Researcher: The target is an acylglycerol kinase family protein from an unclassified Arthrobacter: MTTPHRFDTITIIFNPNSTGDAPTLAQELSDELVPALPGTEIRLQPTEHAGHAVDLAQKAASAPNALIVSVSGDGGYNEVVNGVMASGSDDAVCAVLAAGNANDHSRVIGRKPLA

The starting binder is a nanobody, numbered sequentially along its chain: QVQLQESGGGLVQAGGSLRLSCAASGSIFRIILAGWYRQAPGKEREQVAGISSSGNTTYADSVKGRFTISRDNDTVYLQMNSLKPEDTAVYYCAALALSLSPPPGLNLYWGQGTQVTVSS

Computed backbone of the complex, before any changes:
Amino acid sequence: MTTPHRFDTITIIFNPNSTGDAPTLAQELSDELVPALPGTEIRLQPTEHAGHAVDLAQKAASAPNALIVSVSGDGGYNEVVNGVMASGSDDAVCAVLAAGNANDHSRVIGRKPLA
Amino acid sequence: QVQLQESGGGLVQAGGSLRLSCAASGSIFRIILAGWYRQAPGKEREQVAGISSSGNTTYADSVKGRFTISRDNDTVYLQMNSLKPEDTAVYYCAALALSLSPPPGLNLYWGQGTQVTVSS
């Protein structure tokens, strides 16, 4: 099937206290998406403490047609992935964008490829 | 409507090479993240390689040093060298991309898949 998976919500999770580019990249992504996608709910969601991204991602993944974007320079993507997996959602998609140019952890972790 | 189309699959002997291409039909104005995935019979689909808009790449351990993902604005490629029988699978491309095609959106697109068969 070649039909695209469309998203009704996009939640961008980042650590505002990260020493890398994550806060800037998260804001730039939001600034690009909001005017381009007037019918899509864009949520820019900072974390407040270690472990918070798990809860944020789990909640966000429970919305229908959710995309959860983790913007991390420090490995916070594991929390977001774990939260999306814990949600049990069949249609949520997680995308992980590495902050800065030094690390290569960018990937799409979508729903399982079932018929 | 935007669709992804893979090409370049086929039958090759072990040690050989193939180059897969993934082209978007229509105009996709920005790919945020793209990748190649594969599914062998009886196994779950796995990511083989990924590439971000900034050019950052990632690879599955089983293909590092043998496969290279690359892209231009319109096409994502997978160069597969030193192929082994265990690389036999259906290969899919996927892209998270902004589309101007109505309705505009950030969408996840999948190709239909292309068979790669590596004989001993």

What is the site like?

Modeller: Target strand residues I10, L67, V93, A95 and L97 offer hydrophobic surface, as do helix residues L25 and L33, with acidic E32 nearby. The site also takes in the target's N-terminal loop, M1 to F7, and a more polar stretch, D104 to V108. Every structure and effect on binding here is a computational prediction, not a measurement.

Researcher: The first step is L108I in the binder's CDR3. Is that positive, negative or null for affinity?

Modeller: Negative, by prediction. Isoleucine keeps the hydrophobic bulk but branches closer to the backbone. Neither version is placed reliably on the target, so contacts cannot explain the difference. The start remains the current lead.

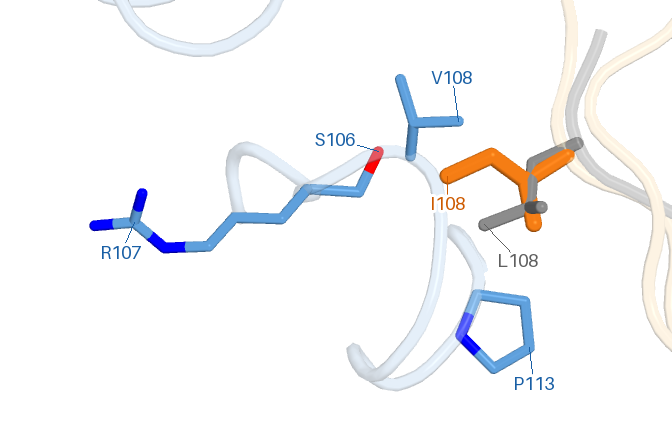
Binder edit L108I near target S106, R107 and V108, with the old side chain gray, the new one orange and target residues blue. Each close-up shows one of several predicted models, with close polar atoms joined by dashes; the text goes by what most predictions agree on, which may be fewer bonds.

Researcher: Is L96Y, also in CDR3, likely to strengthen binding?

Modeller: No, it is predicted to weaken it. Tyrosine brings a larger, aromatic side chain with a hydroxyl, but without a dependable binding geometry I cannot say what it meets. L96 stays.

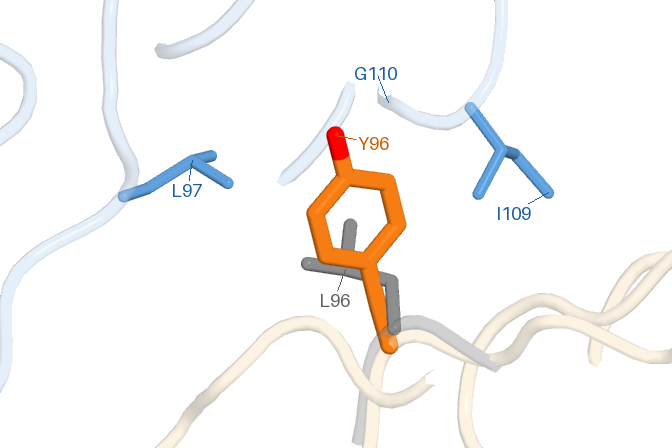
Binder edit L96Y with target L97, I109 and G110.

Researcher: Does S52V in CDR2 reduce the binder's hold?

Modeller: Yes, the computed hold is reduced. A small polar side chain becomes branched and nonpolar. The docking is uncertain before and after, leaving the cause open, and S52 is kept.

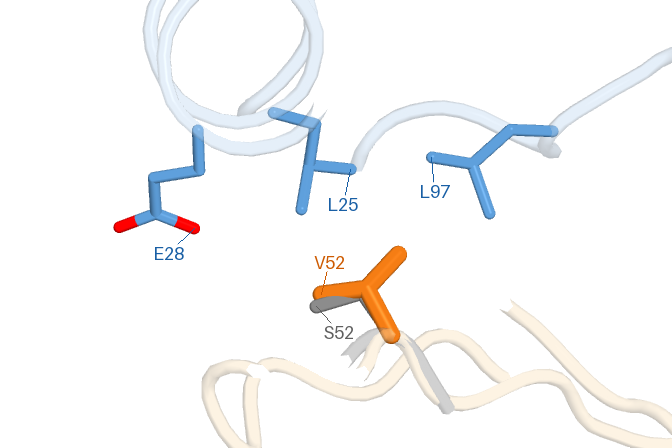
Binder edit S52V with target L25, E28 and L97.

Researcher: After R30N and L33E in CDR1, does it bind more or less avidly?

Modeller: Less avidly, the prediction says. The pair removes a positive charge and turns a hydrophobic residue acidic. Neither design has a trustworthy placement to interpret, and both edits are dropped.

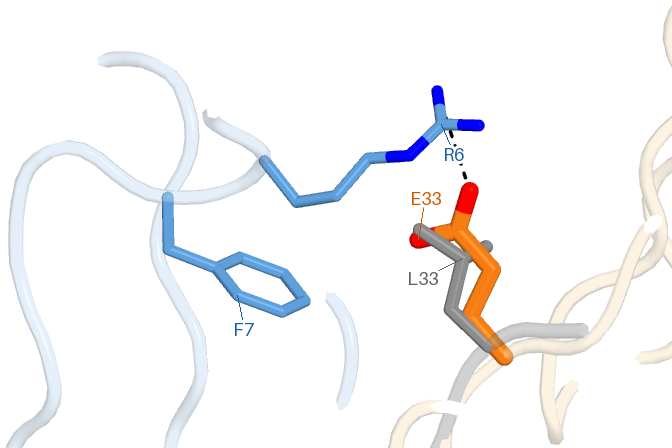
Binder edit L33E with target R6 and F7.

Researcher: With S52V plus Y109R in CDR3, is binding tightened or loosened?

Modeller: Loosened, as modelled, and still without a clear binding mode. S52V is unfavorable alone, so this says little about exchanging the aromatic ring for a positive charge. The start is still the current lead.

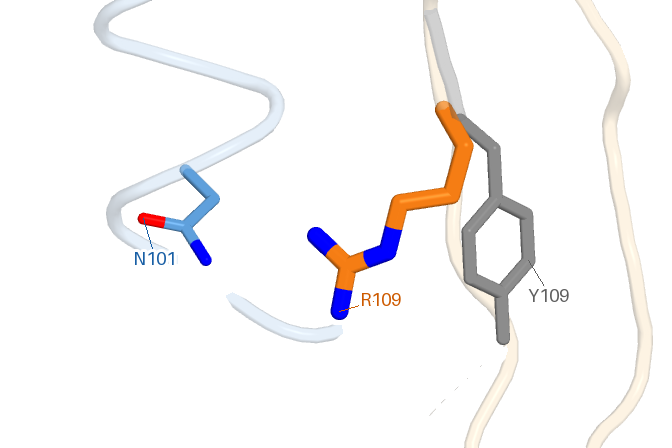
Binder edit Y109R with target N101.

Researcher: What do S54Y and N56T in CDR2 do to the strength of the complex?

Modeller: They strengthen it in the prediction, and the binder now takes a well-defined position. Its Y54 rests against target L25, and its T56 against target A98. The ring and the threonine methyl plausibly supply nonpolar surface that serine and asparagine lack, though I cannot divide the credit. Both enter the current lead.

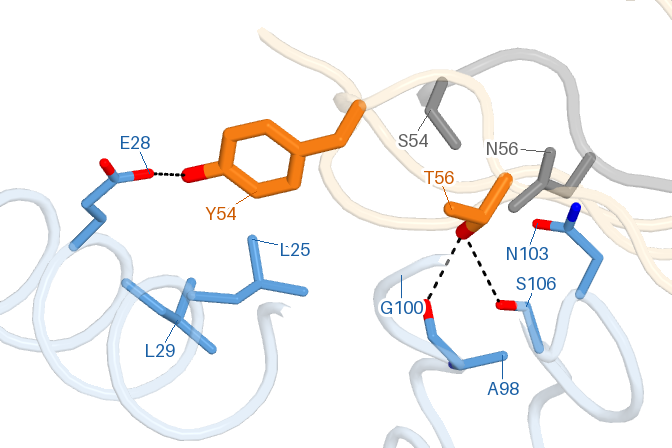
Binder edits S54Y and N56T with target residues including L25, E28, A98 and S106.

Researcher: How do R30S and L33R in CDR1 rate for affinity?

Modeller: Negative, as computed. In the current lead, binder R30 forms a salt bridge with target E32, and binder L33 lies against target L97. The variant no longer docks convincingly. Serine cannot keep the charge pair, and arginine brings charge to a hydrophobic contact, so either could be responsible. Neither is kept.

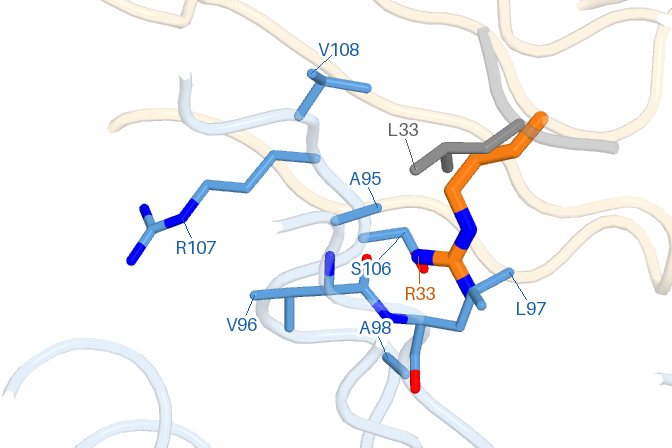
Binder edit L33R overlaid near target A95, L97 and V108.

Researcher: Are L106F and Y109K in CDR3 likely to strengthen binding?

Modeller: No, they are expected to weaken it greatly. Binder L106 sits against target I10 and L33, and binder Y109 against target P4; after the edits, the placement becomes unreliable. Phenylalanine may be too bulky for the leucine's space, and lysine lacks a flat ring to lay against proline. The current lead stands.

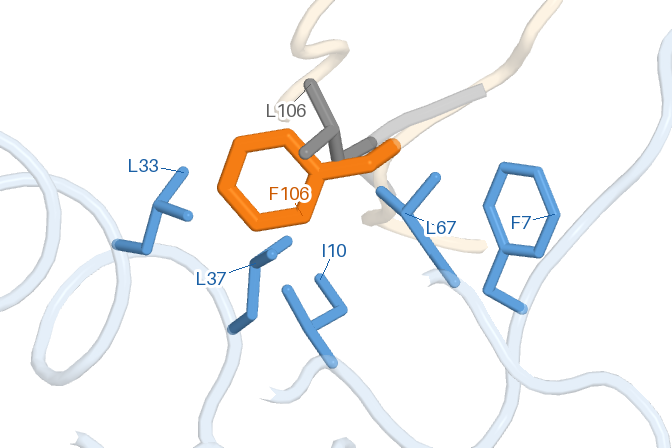
Binder edit L106F overlaid near target F7, I10, L33 and L67.

Researcher: Do R30K in CDR1 and A97V in CDR3 reduce the hold?

Modeller: No, the predicted hold becomes much firmer, and both are carried forward. Binder K30 preserves the salt bridge to target E32, while binder position 97 has no persistent target contact as either residue. Elsewhere, binder Y54 gains contact with target E28, and binder L106 makes a backbone hydrogen bond with target F7 but leaves target L33. Binder T58 loses target S106, and binder P103 loses a hydrogen bond to target R6. Valine might help shape CDR3, but these exchanges do not clearly explain so large a gain.

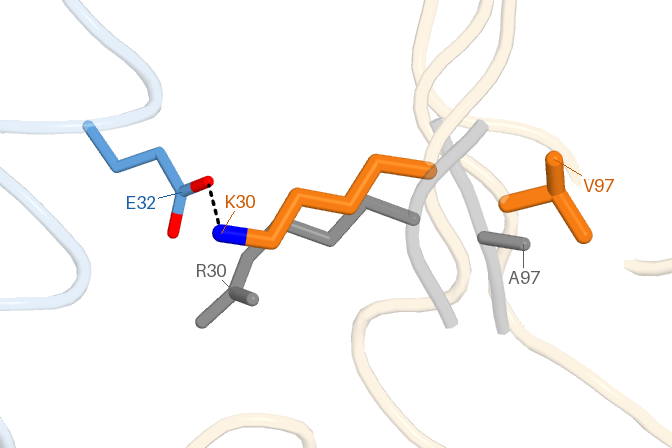
Binder edits R30K and A97V with target E32.

Researcher: After A34N in CDR1, is binding more or less avid?

Modeller: Far less avid in the prediction. Binder A34 only grazes target I109, yet with asparagine there is no reliable docking. A larger, polar side chain may not fit at the base of this loop, so even a residue with little contact can be hard to replace. A34 stays.

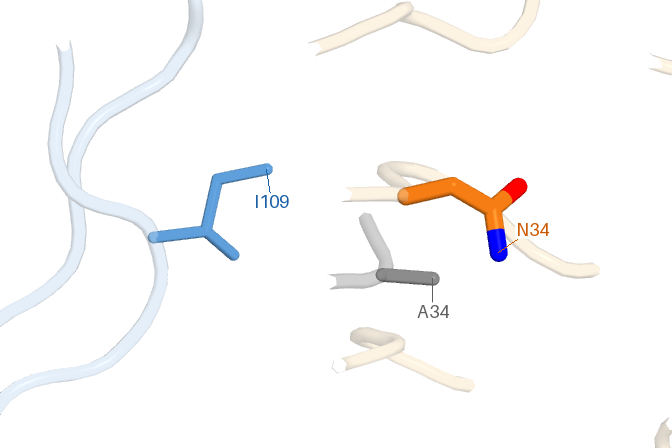
Binder edit A34N with target I109.

Researcher: With S101E in CDR3, is binding tightened or loosened?

Modeller: Seemingly neither; the prediction is about the same. Neither side chain engages the target consistently, which may be why the charge is tolerated. Binder L106 regains target L33 and gives up its backbone hydrogen bond with target F7. The current lead keeps S101.

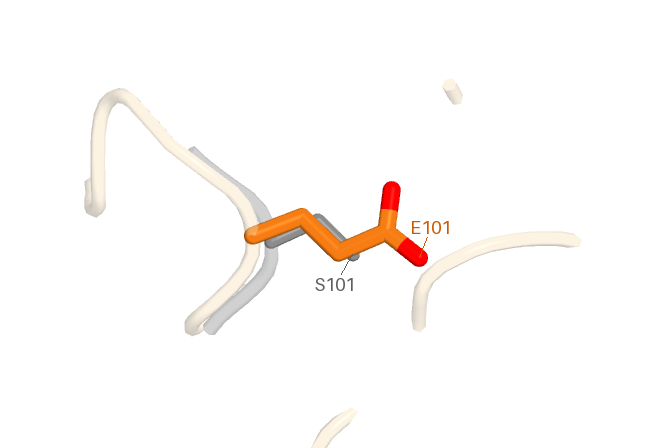
Close-up of binder edit S101E.

Researcher: What do L33N in CDR1 and T57Q in CDR2 do to the complex?

Modeller: They weaken it sharply, as modelled, and its arrangement becomes uncertain. Binder L33 normally meets target L97 and I109, whereas binder T57 has no regular partner. Losing the leucine's hydrophobic packing is the likelier cause, although this step does not isolate it. Both edits are discarded.

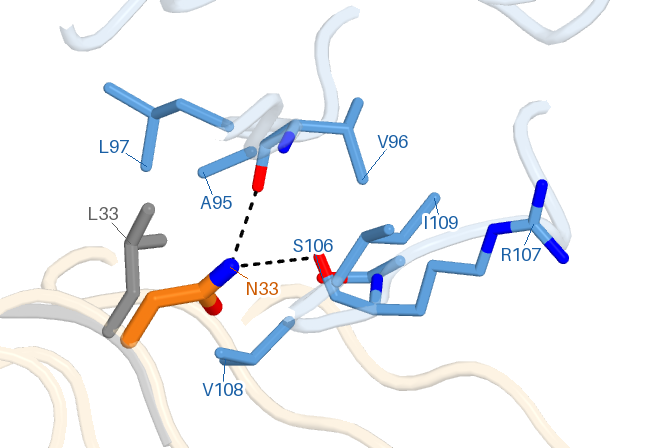
Binder edit L33N with target residues including A95, L97, V108 and I109.

Researcher: Rate Y54T in CDR2 with Y109F in CDR3: positive, negative or null?

Modeller: Strongly negative for predicted affinity. Binder Y54 spans target L25, E28, L29 and L97 and hydrogen-bonds to target E32; the shorter threonine maintains none of that. Binder F109 still meets target P4, so suspicion falls mainly on position 54. New hydrogen bonds from binder T58 and Q112 to the backbone of target S106 and M1, respectively, apparently do not compensate. The current lead is unchanged.

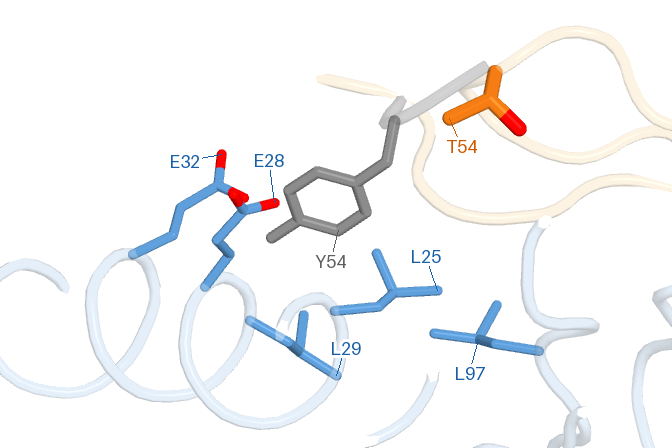
Binder edit Y54T with target L25, E28, L29, E32 and L97.

Researcher: Is S99D in CDR3 likely to strengthen binding?

Modeller: Yes, that is the prediction, and D99 joins the current lead. The contacts do not explain it: neither serine nor aspartate has a lasting target partner here. Target F7 even loses its packing with binder L96 and its backbone hydrogen bond with binder L106, suggesting that those contacts are dispensable.

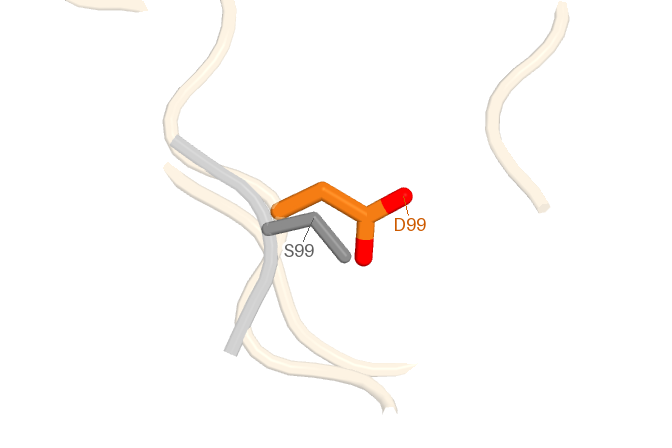
Close-up of binder edit S99D.

Researcher: Does T58F in CDR2 reduce the hold?

Modeller: No, the modelled hold becomes firmer, and F58 is adopted. Threonine touches target V108, while the phenylalanine ring lies against target H105 and S106, and the binder shifts. Binder L33 picks up packing with target L97 and R107, and the binder's framework Y37 hydrogen-bonds to the backbone of target V108. Binder Y54 loses its hydrogen bond to target E32, and binder L98 leaves target A36. The benefit may come from the reseating as well as the ring's broader surface.

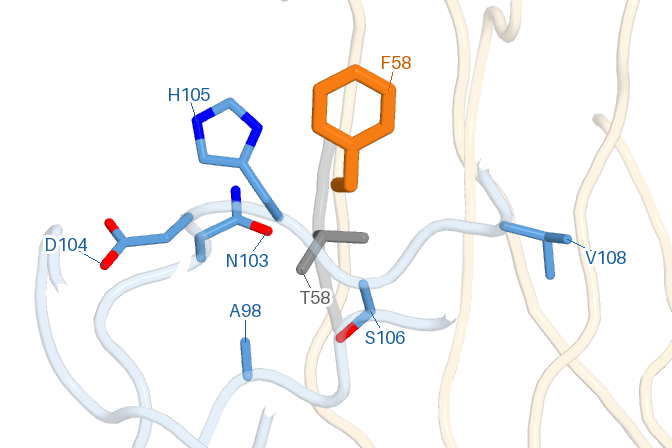
Binder edit T58F with target residues including D104, H105, S106 and V108.

Researcher: After L33K in CDR1 and L106F in CDR3, is binding more or less avid?

Modeller: Much less avid, by prediction, with no dependable placement left. In the current lead, binder L33 nestles among target A95, L97 and S106 to V108, while binder L106 meets target I10, L33 and L67. Lysine would put a charge into the first patch, and phenylalanine could crowd the second. Both leucines stay.

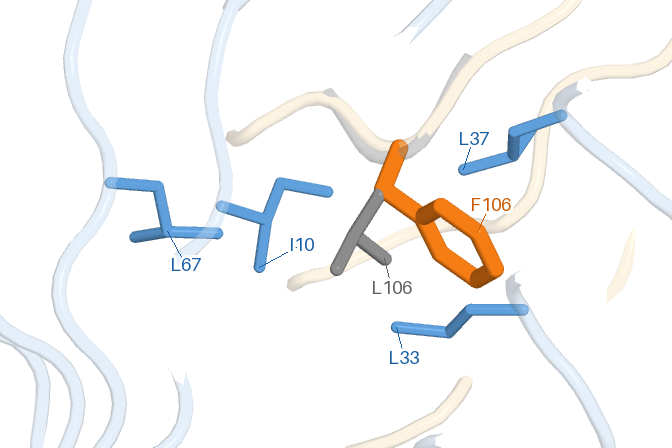
Binder edit L106F overlaid near target I10, L33, L37 and L67.

Researcher: With N107K in CDR3, is binding tightened or loosened?

Modeller: Loosened, as computed. Neutral binder N107 lies against target R6. Lysine also reaches target P4, but brings its positive charge close to that arginine, and binder L106 loses target L33. Repulsion is a reasonable explanation. Binder T57 gains backbone hydrogen bonds with target D104 and H105, and binder F58 reaches target D104, so added contacts need not mean improvement. N107 is retained.

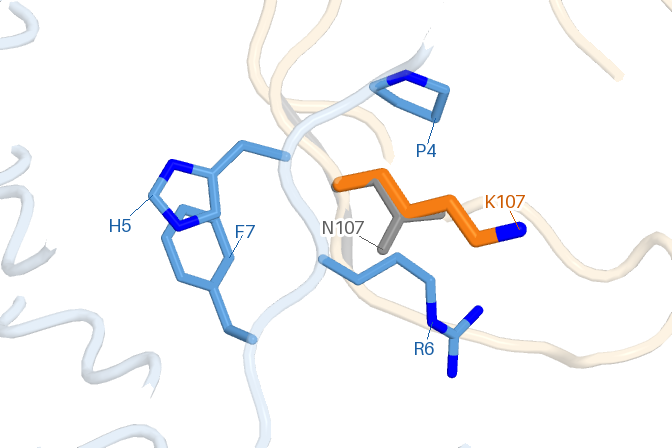
Binder edit N107K with target P4, H5, R6 and F7.

Researcher: What do F58L in CDR2 and Y109W in CDR3 do to the strength of the complex?

Modeller: They greatly weaken it in the prediction, and the binder docks differently. Its residue 58 leaves target H105 and S106 for target G20, A22, L25 and G73. Binder W109 merely brushes target T2, where tyrosine had rested on target P4. Removing one ring or enlarging the other could upset the earlier fit, and neither edit is kept.

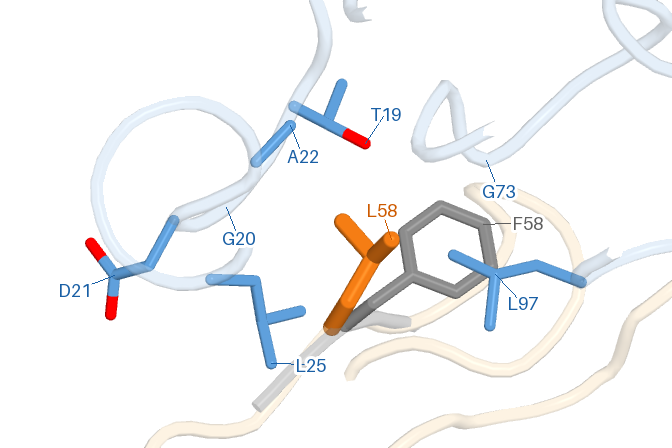
Binder edit F58L with target residues including G20, A22, L25 and G73.

Researcher: Which design is best overall?

Modeller: The one carrying R30K, S54Y, N56T, T58F, A97V and S99D: QVQLQESGGGLVQAGGSLRLSCAASGSIFKIILAGWYRQAPGKEREQVAGISSYGTTFYADSVKGRFTISRDNDTVYLQMNSLKPEDTAVYYCAALVLDLSPPPGLNLYWGQGTQVTVSS

It is predicted to bind far better than the start, with a confidently modelled interface.

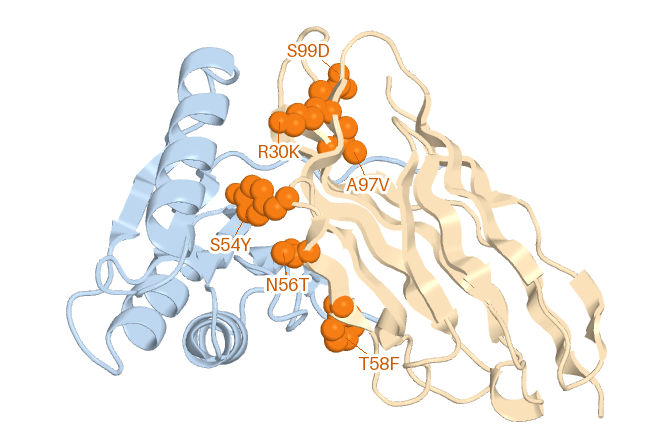
The whole final complex, with the target pale blue, the binder pale orange and side chains that differ from the start as orange spheres.

Researcher: What does this target want from a binder?

Modeller: The predictions favor leucines on its hydrophobic surface: binder L33 against target A95 and L97, and binder L106 against target I10, L33 and L67. Binder L96, L98 and L108 extend that packing. They also favor aromatic rings, with binder Y54 on target L25 and L97, binder F58 on target H105 and S106, and binder Y109 on target P4.

Polar contacts complete the modelled interface. Binder K30 supplies a positive charge for target E32, binder T56 hydrogen-bonds to target A98 and S106, and binder Y37 bonds to the backbone of target V108. Binder V97 and D99 belong to the favored design without steady target contacts of their own.

The predictions argue against asparagine in place of the small binder A34, and against a positive charge at binder 107 beside target R6. They also disfavor designs with a polar or charged residue at binder 33, phenylalanine at binder 106, or the ring removed from binder 54 or 58, though those warnings rest on paired edits.